Nanobody mutants against a FecR N-terminal domain-containing protein

A tryptophan on a helix near the N terminus was the most distinctive residue of the site, a large aromatic ring with aspartate and lysine close by. The target was a FecR N-terminal domain-containing protein from Nitrosospira briensis, possibly a single domain of it, and the binder was a 117-residue nanobody. All structures and outcomes were computed, and none was measured by experiment.

Target sequence: MAGVQREDIVWKTAVEWVIREHGSSNSADLKELIAWLNQDSSHRAAYEEASRIWLLAVFVPSSTPPSNE

Starting nanobody: QVQLQESGGGLVQPGGSLRLSCAASGFTSRIHLMRWYRQAPGEEREFVAFIIPVVDYTNYADSVKGRFTISRDNGKNTLYLQMNSLKPEDTAVYFCVADAFRRPPSWGQGTQVTVSS

Structure prediction before any mutation:
């Protein structure tokens, strides 16, 4: 695909996977996720970032950055 | 670096409403997550709500569900928090937080909300 905004599409897909994972999951979802992650290293990178922001979003910060960072 | 400026805080009676705004400026492309936190005097900072802009997914702390609504301008990096049915326990400094790809989180300076009869 010679698509413009491929990076945005990959990011959206990764976020959607993380949301599904925390809402409900089953073996079919896991199989599809693994297949998608194996298609491209950028998919893995996006999924890792989406997982990280999910953890940040739902967790009370254990360390608040200084105001000048 | 993203700069965040909160506004809309103030003094309100119980049962009242306020709308907080958070304007994001500077290097605002690729903001992945926007959040509201609050902190009352002598207490730890508390999660209030978040939004994931790419899909407009929202989530709230149990203490504010049904009363607060997080939103943003379509295509803009302005975050809102509509606060209805305010209670004295909602009194706090409210902070907006933005997470951008490859950047540490940016925090606003906070805006004071006081709910008092």
């Amino acid at each position: 695909m010679a698509g413009v905004q491929r990076e945005d599409i990959v990011w959206k897909t990764a976020v959607e996977w993380v949301i599904r994972e925390h809402g409900s999951s089953n073996s079919a979802d896991l199989k599809e996720l693994i297949a998608w992650l194996n298609q491209d290293s950028s998919h893995r990178a996006a999924y890792e970032e989406a997982s990280r922001i999910w953890l940040l979003a739902v967790f009370v910060p254990s360390s608040t950055p200084p105001s000048n960072e | 670096q993203v700069q965040l400026q909160e506004s809309g805080g103030g003094l309100v009676q119980p049962g009242g409403s306020l709308r907080l705004s958070c304007a994001a400026s500077g290097f605002t492309s690729r903001i992945h997550l926007m959040r509201w936190y609050r902190q009352a005097p002598g207490e730890e900072r508390e999660f209030v709500a978040f939004i994931i802009p790419v899909v407009d997914y929202t989530n709230y702390a149990d203490s504010v569900k049904g009363r607060f609504t997080i939103s943003r301008d379509n295509g803009k990096n302005t975050l809102y928090l509509q606060m209805n049915s305010l209670k004295p326990e909602d009194t706090a400094v409210y902070f907006c937080v933005a997470d951008a790809f490859r950047r540490p989180p940016s925090w606003g300076q906070g805006t004071q909300v006081t709910v008092s009869s």

Numbering ran sequentially along each chain, without an antibody scheme. All mutations were in the binder, and each mutant was compared with the parent, the best design up to that point. At the start, CDR1 and CDR2 lay against the target's helices, while framework residues met the loop that followed them.

After L33N+R35E+V54T, the interface was plausibly far less stable. In the parent, L33 lay against target I53 and A57, R35 hydrogen-bonded to the backbone of target L56, and V54 met target W11, K12 and V15. The mutant could not be placed reliably. Two hydrophobic side chains had turned polar and a hydrogen-bond donor had become an acid, and any of these could have been responsible.

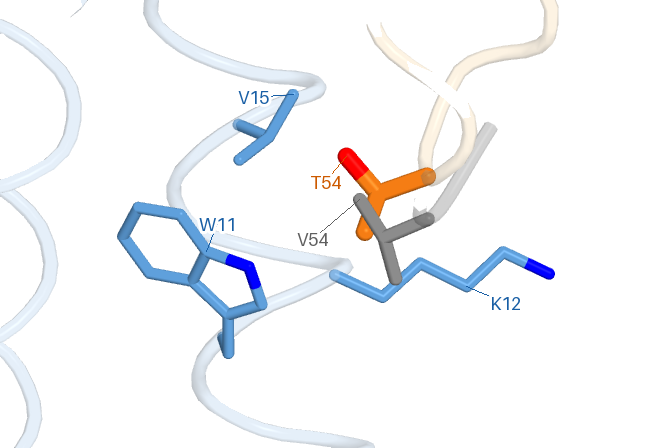
V54T, laid onto the parent's pose beside target W11, K12 and V15, with the old side chain gray, the new one orange and target residues blue. These views use one predicted model apiece and draw its polar contacts as dashes; the text counts only contacts that most of the models share.

For H32L+R103S+P104G, predicted binding was about level with the parent, which was kept. In CDR1, H32 had touched target W11, and leucine extended that contact to E49 and I53. In CDR3, S103 only grazed target R52, and position 104 stayed unengaged. The broader contact brought no net benefit in this combination.

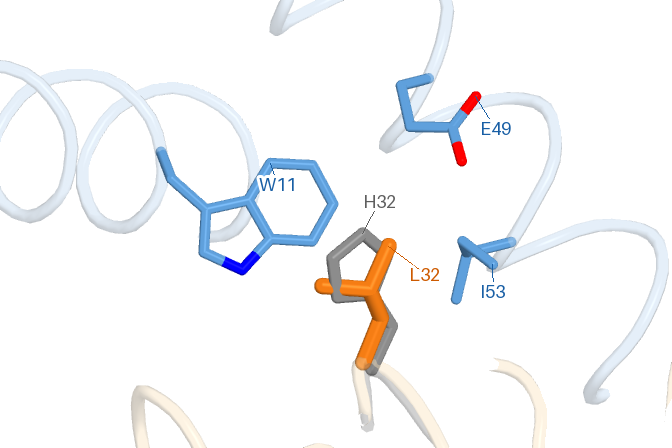
H32L with target W11, E49 and I53.

The predicted effect of R30N+H32L+Y57I on binding was a large reduction, and no dependable pose emerged. R30 had lacked a steady contact, whereas Y57 in CDR2 had covered target I19 and W54. Since H32L had been tolerated in the previous mutant, loss of the aromatic ring was a reasonable suspect, though R30N was not excluded.

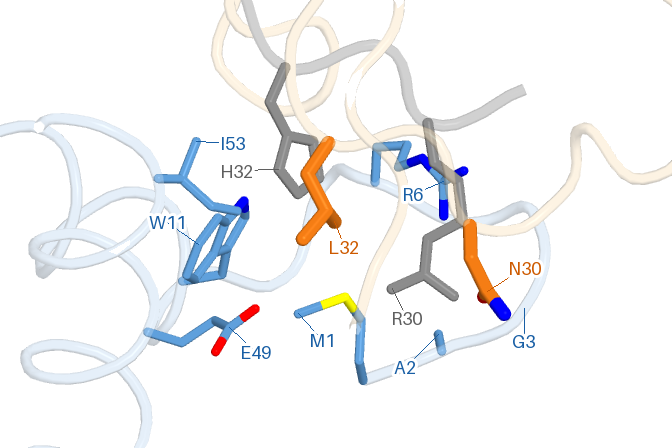
H32L and R30N with target R6, W11, E49 and I53.

I52V likely made the nanobody a looser binder. I52 in CDR2 had rested on target V15, and the mutant's position on the target was uncertain. Valine is only one carbon shorter, which suggested that this hydrophobic contact needed the full reach of isoleucine.

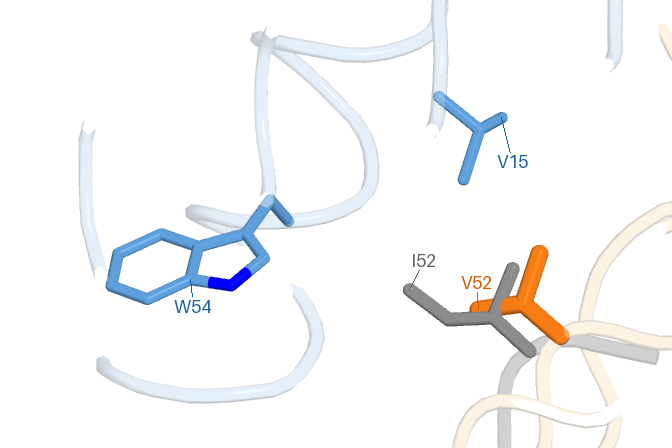
I52V with target V15 and W54.

With H32G+F50Q+Y57W installed, the nanobody was predicted to be a superior binder, and it became the parent. In CDR2, F50 had lain against target A57 and V58; Q50 kept the A57 contact and hydrogen-bonded to its backbone. The larger ring of W57 held target I19 and W54 and added A57, while G32 only brushed W11 and I53. The pose shifted, bringing binder F47 onto target V60, moving binder V55 from K12 to V15, and taking binder Y37 off P61. This mutant alone could not apportion the gain.

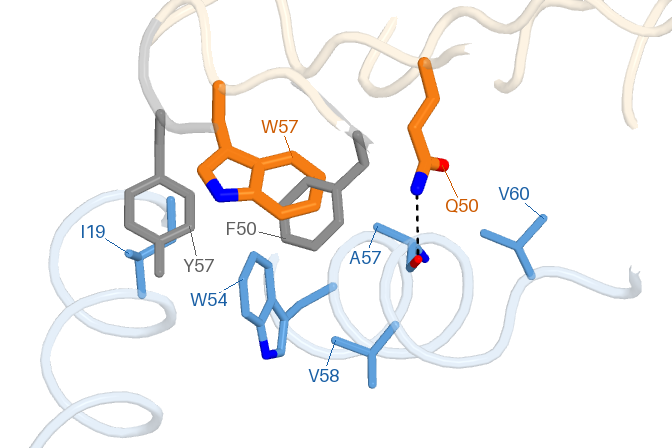
Y57W and F50Q with target I19, W54, A57, V58 and V60.

With R30N+I52L+V54I applied, binding was presumably much reduced. I52 now sat against target I53 and W54, and leucine kept only W54. N30 gave up the arginine's faint contact with target E7 and W11, while I54 retained the valine's partners. Leucine's different branching may have fitted poorly, but it was not tested alone.

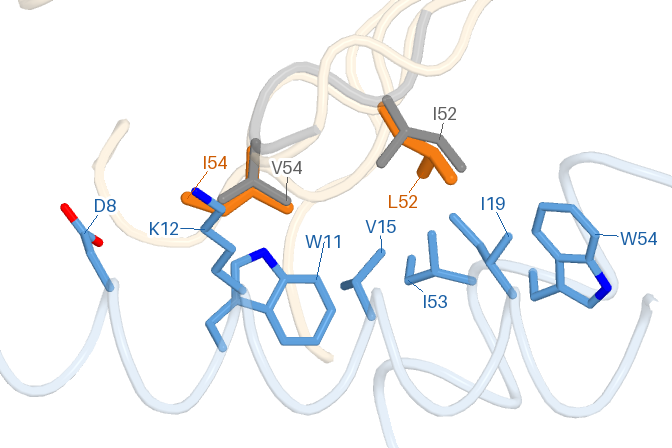
V54I and I52L with target W11, K12, V15, I53 and W54.

The reversion W57Y left the interface plausibly less stable. Tryptophan had spanned target I19, W54 and A57, and tyrosine reached only W54. This single mutation supported a contribution from W57 itself, probably because its double ring covered more of the hydrophobic patch.

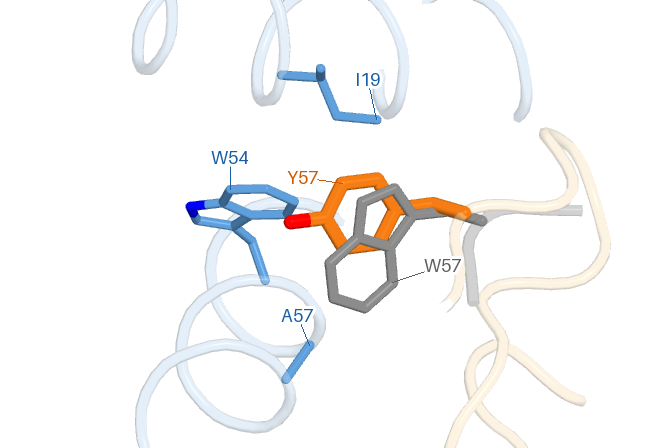
W57Y with target I19, W54 and A57.

For D99F, the predicted result was a gain in binding, and the mutation was carried forward. D99 in CDR3 had only skimmed target R52, I53 and L56, whereas phenylalanine settled against L56. Backbone hydrogen bonds also appeared from binder A100 to target R52 and from binder R102 to target E49. A ring probably suited the leucine better than a carboxylate did and helped seat the loop.

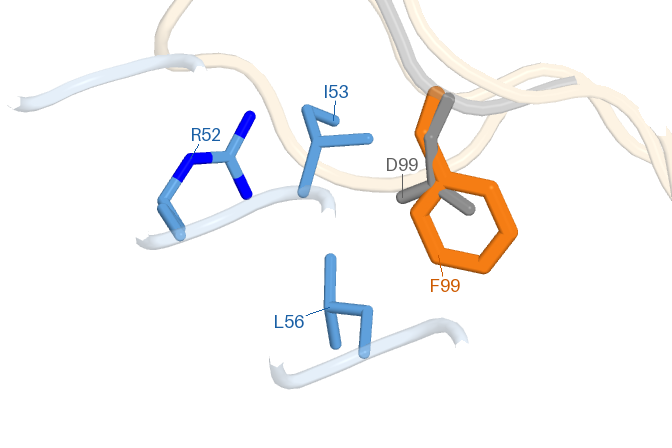
D99F with target R52, I53 and L56.

Q50F+V54I+D56N caused a large reduction in predicted binding. F50 still touched target A57 but could not hydrogen-bond to its backbone. I54 kept the valine's contacts, and position 56 had no steady partner either way. Nearby, binder I52 came off target I53 and W54, and binder W57 came off A57, suggesting a wider loosening of CDR2.

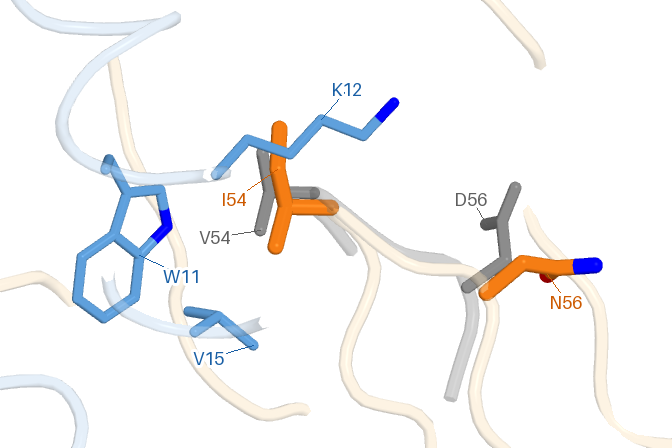
V54I and D56N with target W11, K12 and V15.

L33S+N59D+R102W likely made a far looser binder, and its pose was unresolved. L33 in CDR1 had nestled among target I53, L56 and A57, N59 had grazed A57, and R102 had made the backbone hydrogen bond to E49. A small polar serine seemed ill suited to that hydrophobic cluster, although the other mutations could have contributed.

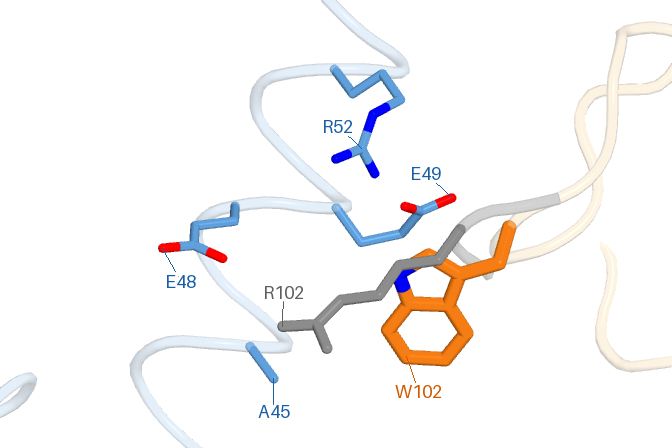
R102W with target A45, E48, E49 and R52.

With Q50F installed alone, the nanobody was predicted to be a markedly inferior binder. The hydrogen bond to the target A57 backbone disappeared, and binder I52 and W57 lost the same contacts as in Q50F+V54I+D56N. Q50F was therefore enough for a large loss. The glutamine amide probably held CDR2 in register, which a ring touching the same residue could not do.

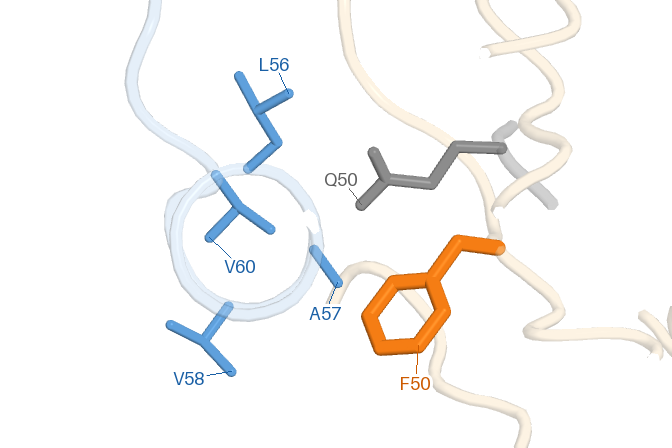
Q50F with target L56, A57, V58 and V60.

Q50F+W57I+A100S presumably weakened binding severely, and no trustworthy complex was obtained. It removed both the amide bonded to target A57 and the ring over I19, W54 and A57. A100 had bonded to target R52 through its backbone, which serine could also have done, so little was learned about that position.

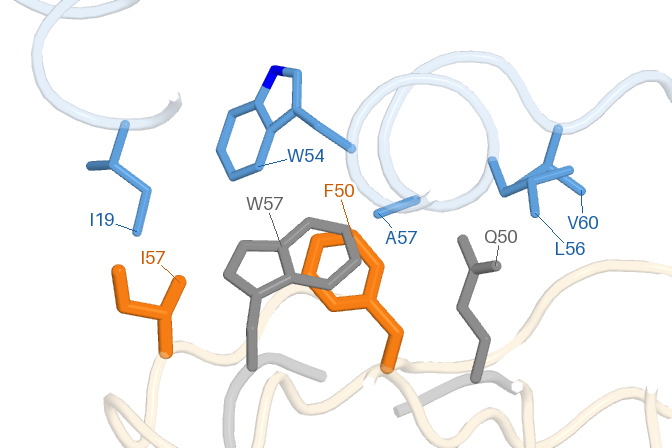
W57I and Q50F with target I19, W54, L56, A57 and V60.

After V55M+W57M+A100Q, the interface was plausibly much less stable, with no reliable pose. V55 had met target K12 and V15, and A100 had bonded to R52; both became longer and more flexible. Methionine also lacked the flat face that W57 laid over target I19, W54 and A57, consistent with a preference for tryptophan there.

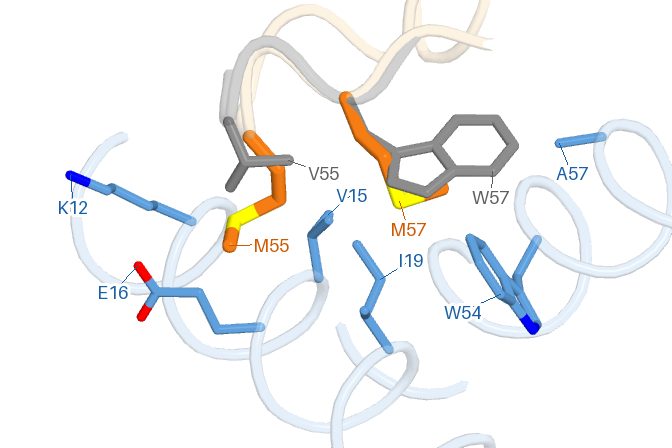
V55M and W57M, laid onto the parent's pose, with target K12, V15, I19, W54 and A57.

For G32M+V55I+F101M, the computed result was a large loss of binding. Where glycine had made little contact, M32 reached target W11, V15, A50, I53 and W54. I55 added target E16, and M101 added W11 to the phenylalanine's E49 contact. However, the pose shifted: binder L33 left target I53, binder F47 left V60, and the R35 hydrogen bond moved from the L56 backbone to that of A57. The new contacts apparently cost more useful ones.

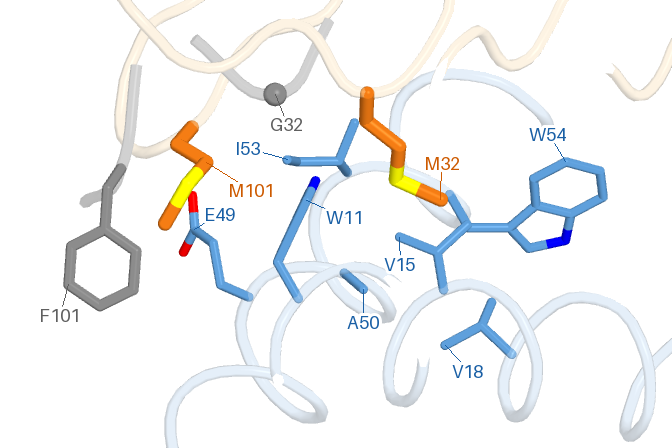
G32M and F101M with target W11, V15, E49, A50, I53 and W54.

The expected effect of L33A+W57L+F101W on binding was a steep reduction, and the complex could not be modelled with confidence. The mutations shortened the side chain among target I53, L56 and A57, removed the ring over I19 and W54, and enlarged the one against E49. Lost hydrophobic coverage was a likely cause, though crowding at position 101 remained possible.

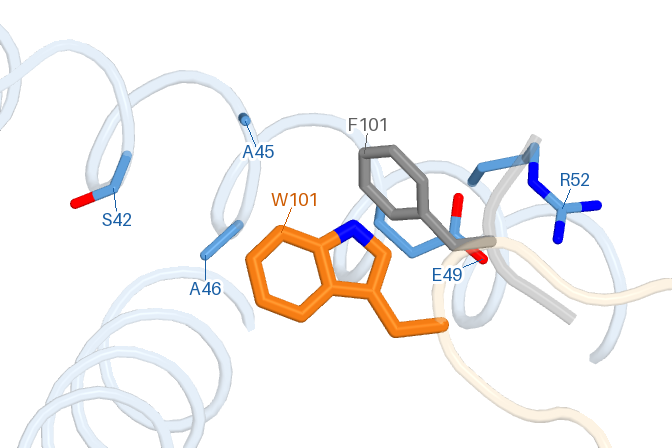
F101W with target A45, A46, E49 and R52.

T28F+F99Y+R103S likely made a tighter binder, and it became the parent. Y99 kept the ring against target L56, S103 grazed R52 as the arginine had, and position 28 in CDR1 had no steady contact before or after. Binder L33 even lost target A57. The contacts did not explain the gain.

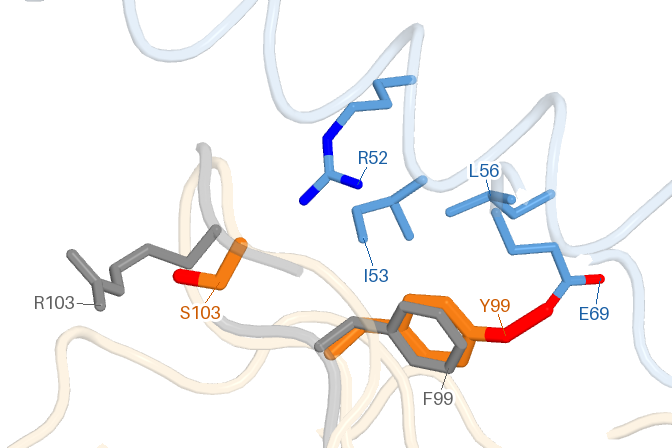
F99Y and R103S with target R52, I53, L56 and E69.

With Y99S+F101Y+S103G installed, the nanobody was predicted to be an inferior binder. S99 lost target L56, and the backbone bond from binder A100 to target R52 went too. Y101 added target W11, binder R102 gained contact with E49, and G103 still only brushed R52. Together with D99F, this suggested that a ring at position 99 supported the loop.

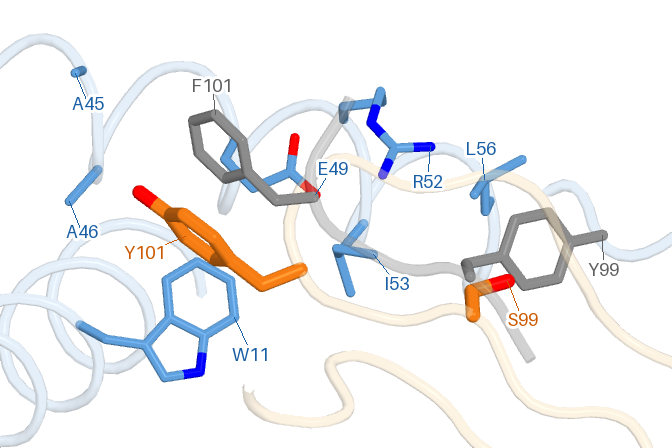
F101Y and Y99S with target W11, E49, R52 and L56.

With G32L applied, binding was presumably reduced. Leucine reached target W11, V15, A50 and I53, far beyond glycine's light touch, but the pose shifted. Binder R30 gained a salt bridge to target E7 and a backbone bond to W11, and binder L33 regained A57. Meanwhile, binder R35, I52 and V54 lost target V60, I53 and W11, respectively. Leucine had been tolerated in the starting design, so bulk here probably conflicted specifically with the pose adopted after H32G+F50Q+Y57W.

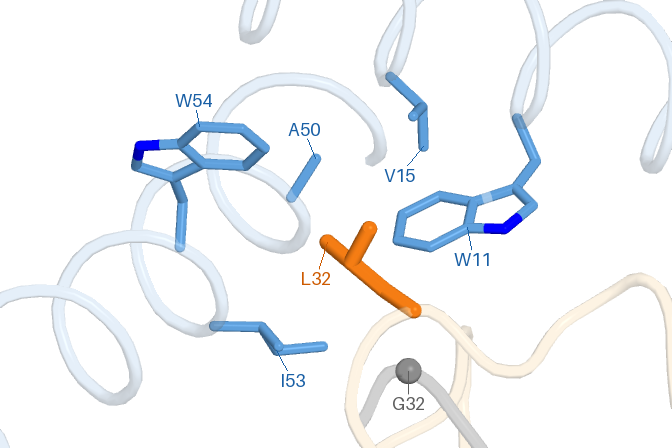
G32L with target W11, V15, A50, I53 and W54.

The best design overall carried T28F+H32G+F50Q+Y57W+D99Y+R103S. It was predicted to bind far better than the starting nanobody, and its interface was modelled with confidence.

Final nanobody: QVQLQESGGGLVQPGGSLRLSCAASGFFSRIGLMRWYRQAPGEEREFVAQIIPVVDWTNYADSVKGRFTISRDNGKNTLYLQMNSLKPEDTAVYFCVAYAFRSPPSWGQGTQVTVSS

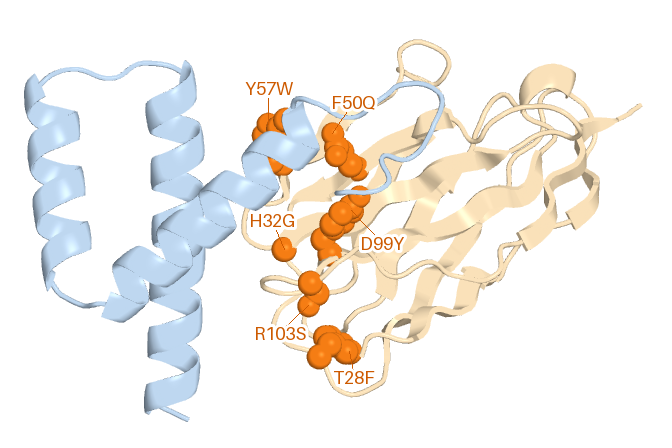
The final complex, with the target pale blue, the binder pale orange and side chains that differ from the start as orange spheres.

The predictions favored hydrophobic cover over the target's helices, held in place by hydrogen bonds involving the backbone. Single mutations gave the firmest support to binder Q50 bonding to target A57, W57 over W54 and A57, isoleucine at 52, which ended against I53 and W54, and an aromatic ring at 99 against L56. That ring was accompanied by backbone bonds from binder A100 and R102 to target R52 and E49.

Binder L33 against target I53, V54 against W11, K12 and V15, and V55 against V15 also carried the interface, though they were changed only in combinations. In the final model, binder R30 paired with target D8, and binder R35 with E69 and the L56 backbone, while framework F47, Y37 and W107 held the target loop at V60, S62 and P65. The predictions argued against phenylalanine at 50 in this pose, smaller side chains at 52 and 57, and small polar residues at 33 and 99. They also favored keeping glycine at 32, where bulkier residues touched more of the target but came with a shifted pose and weaker predicted binding.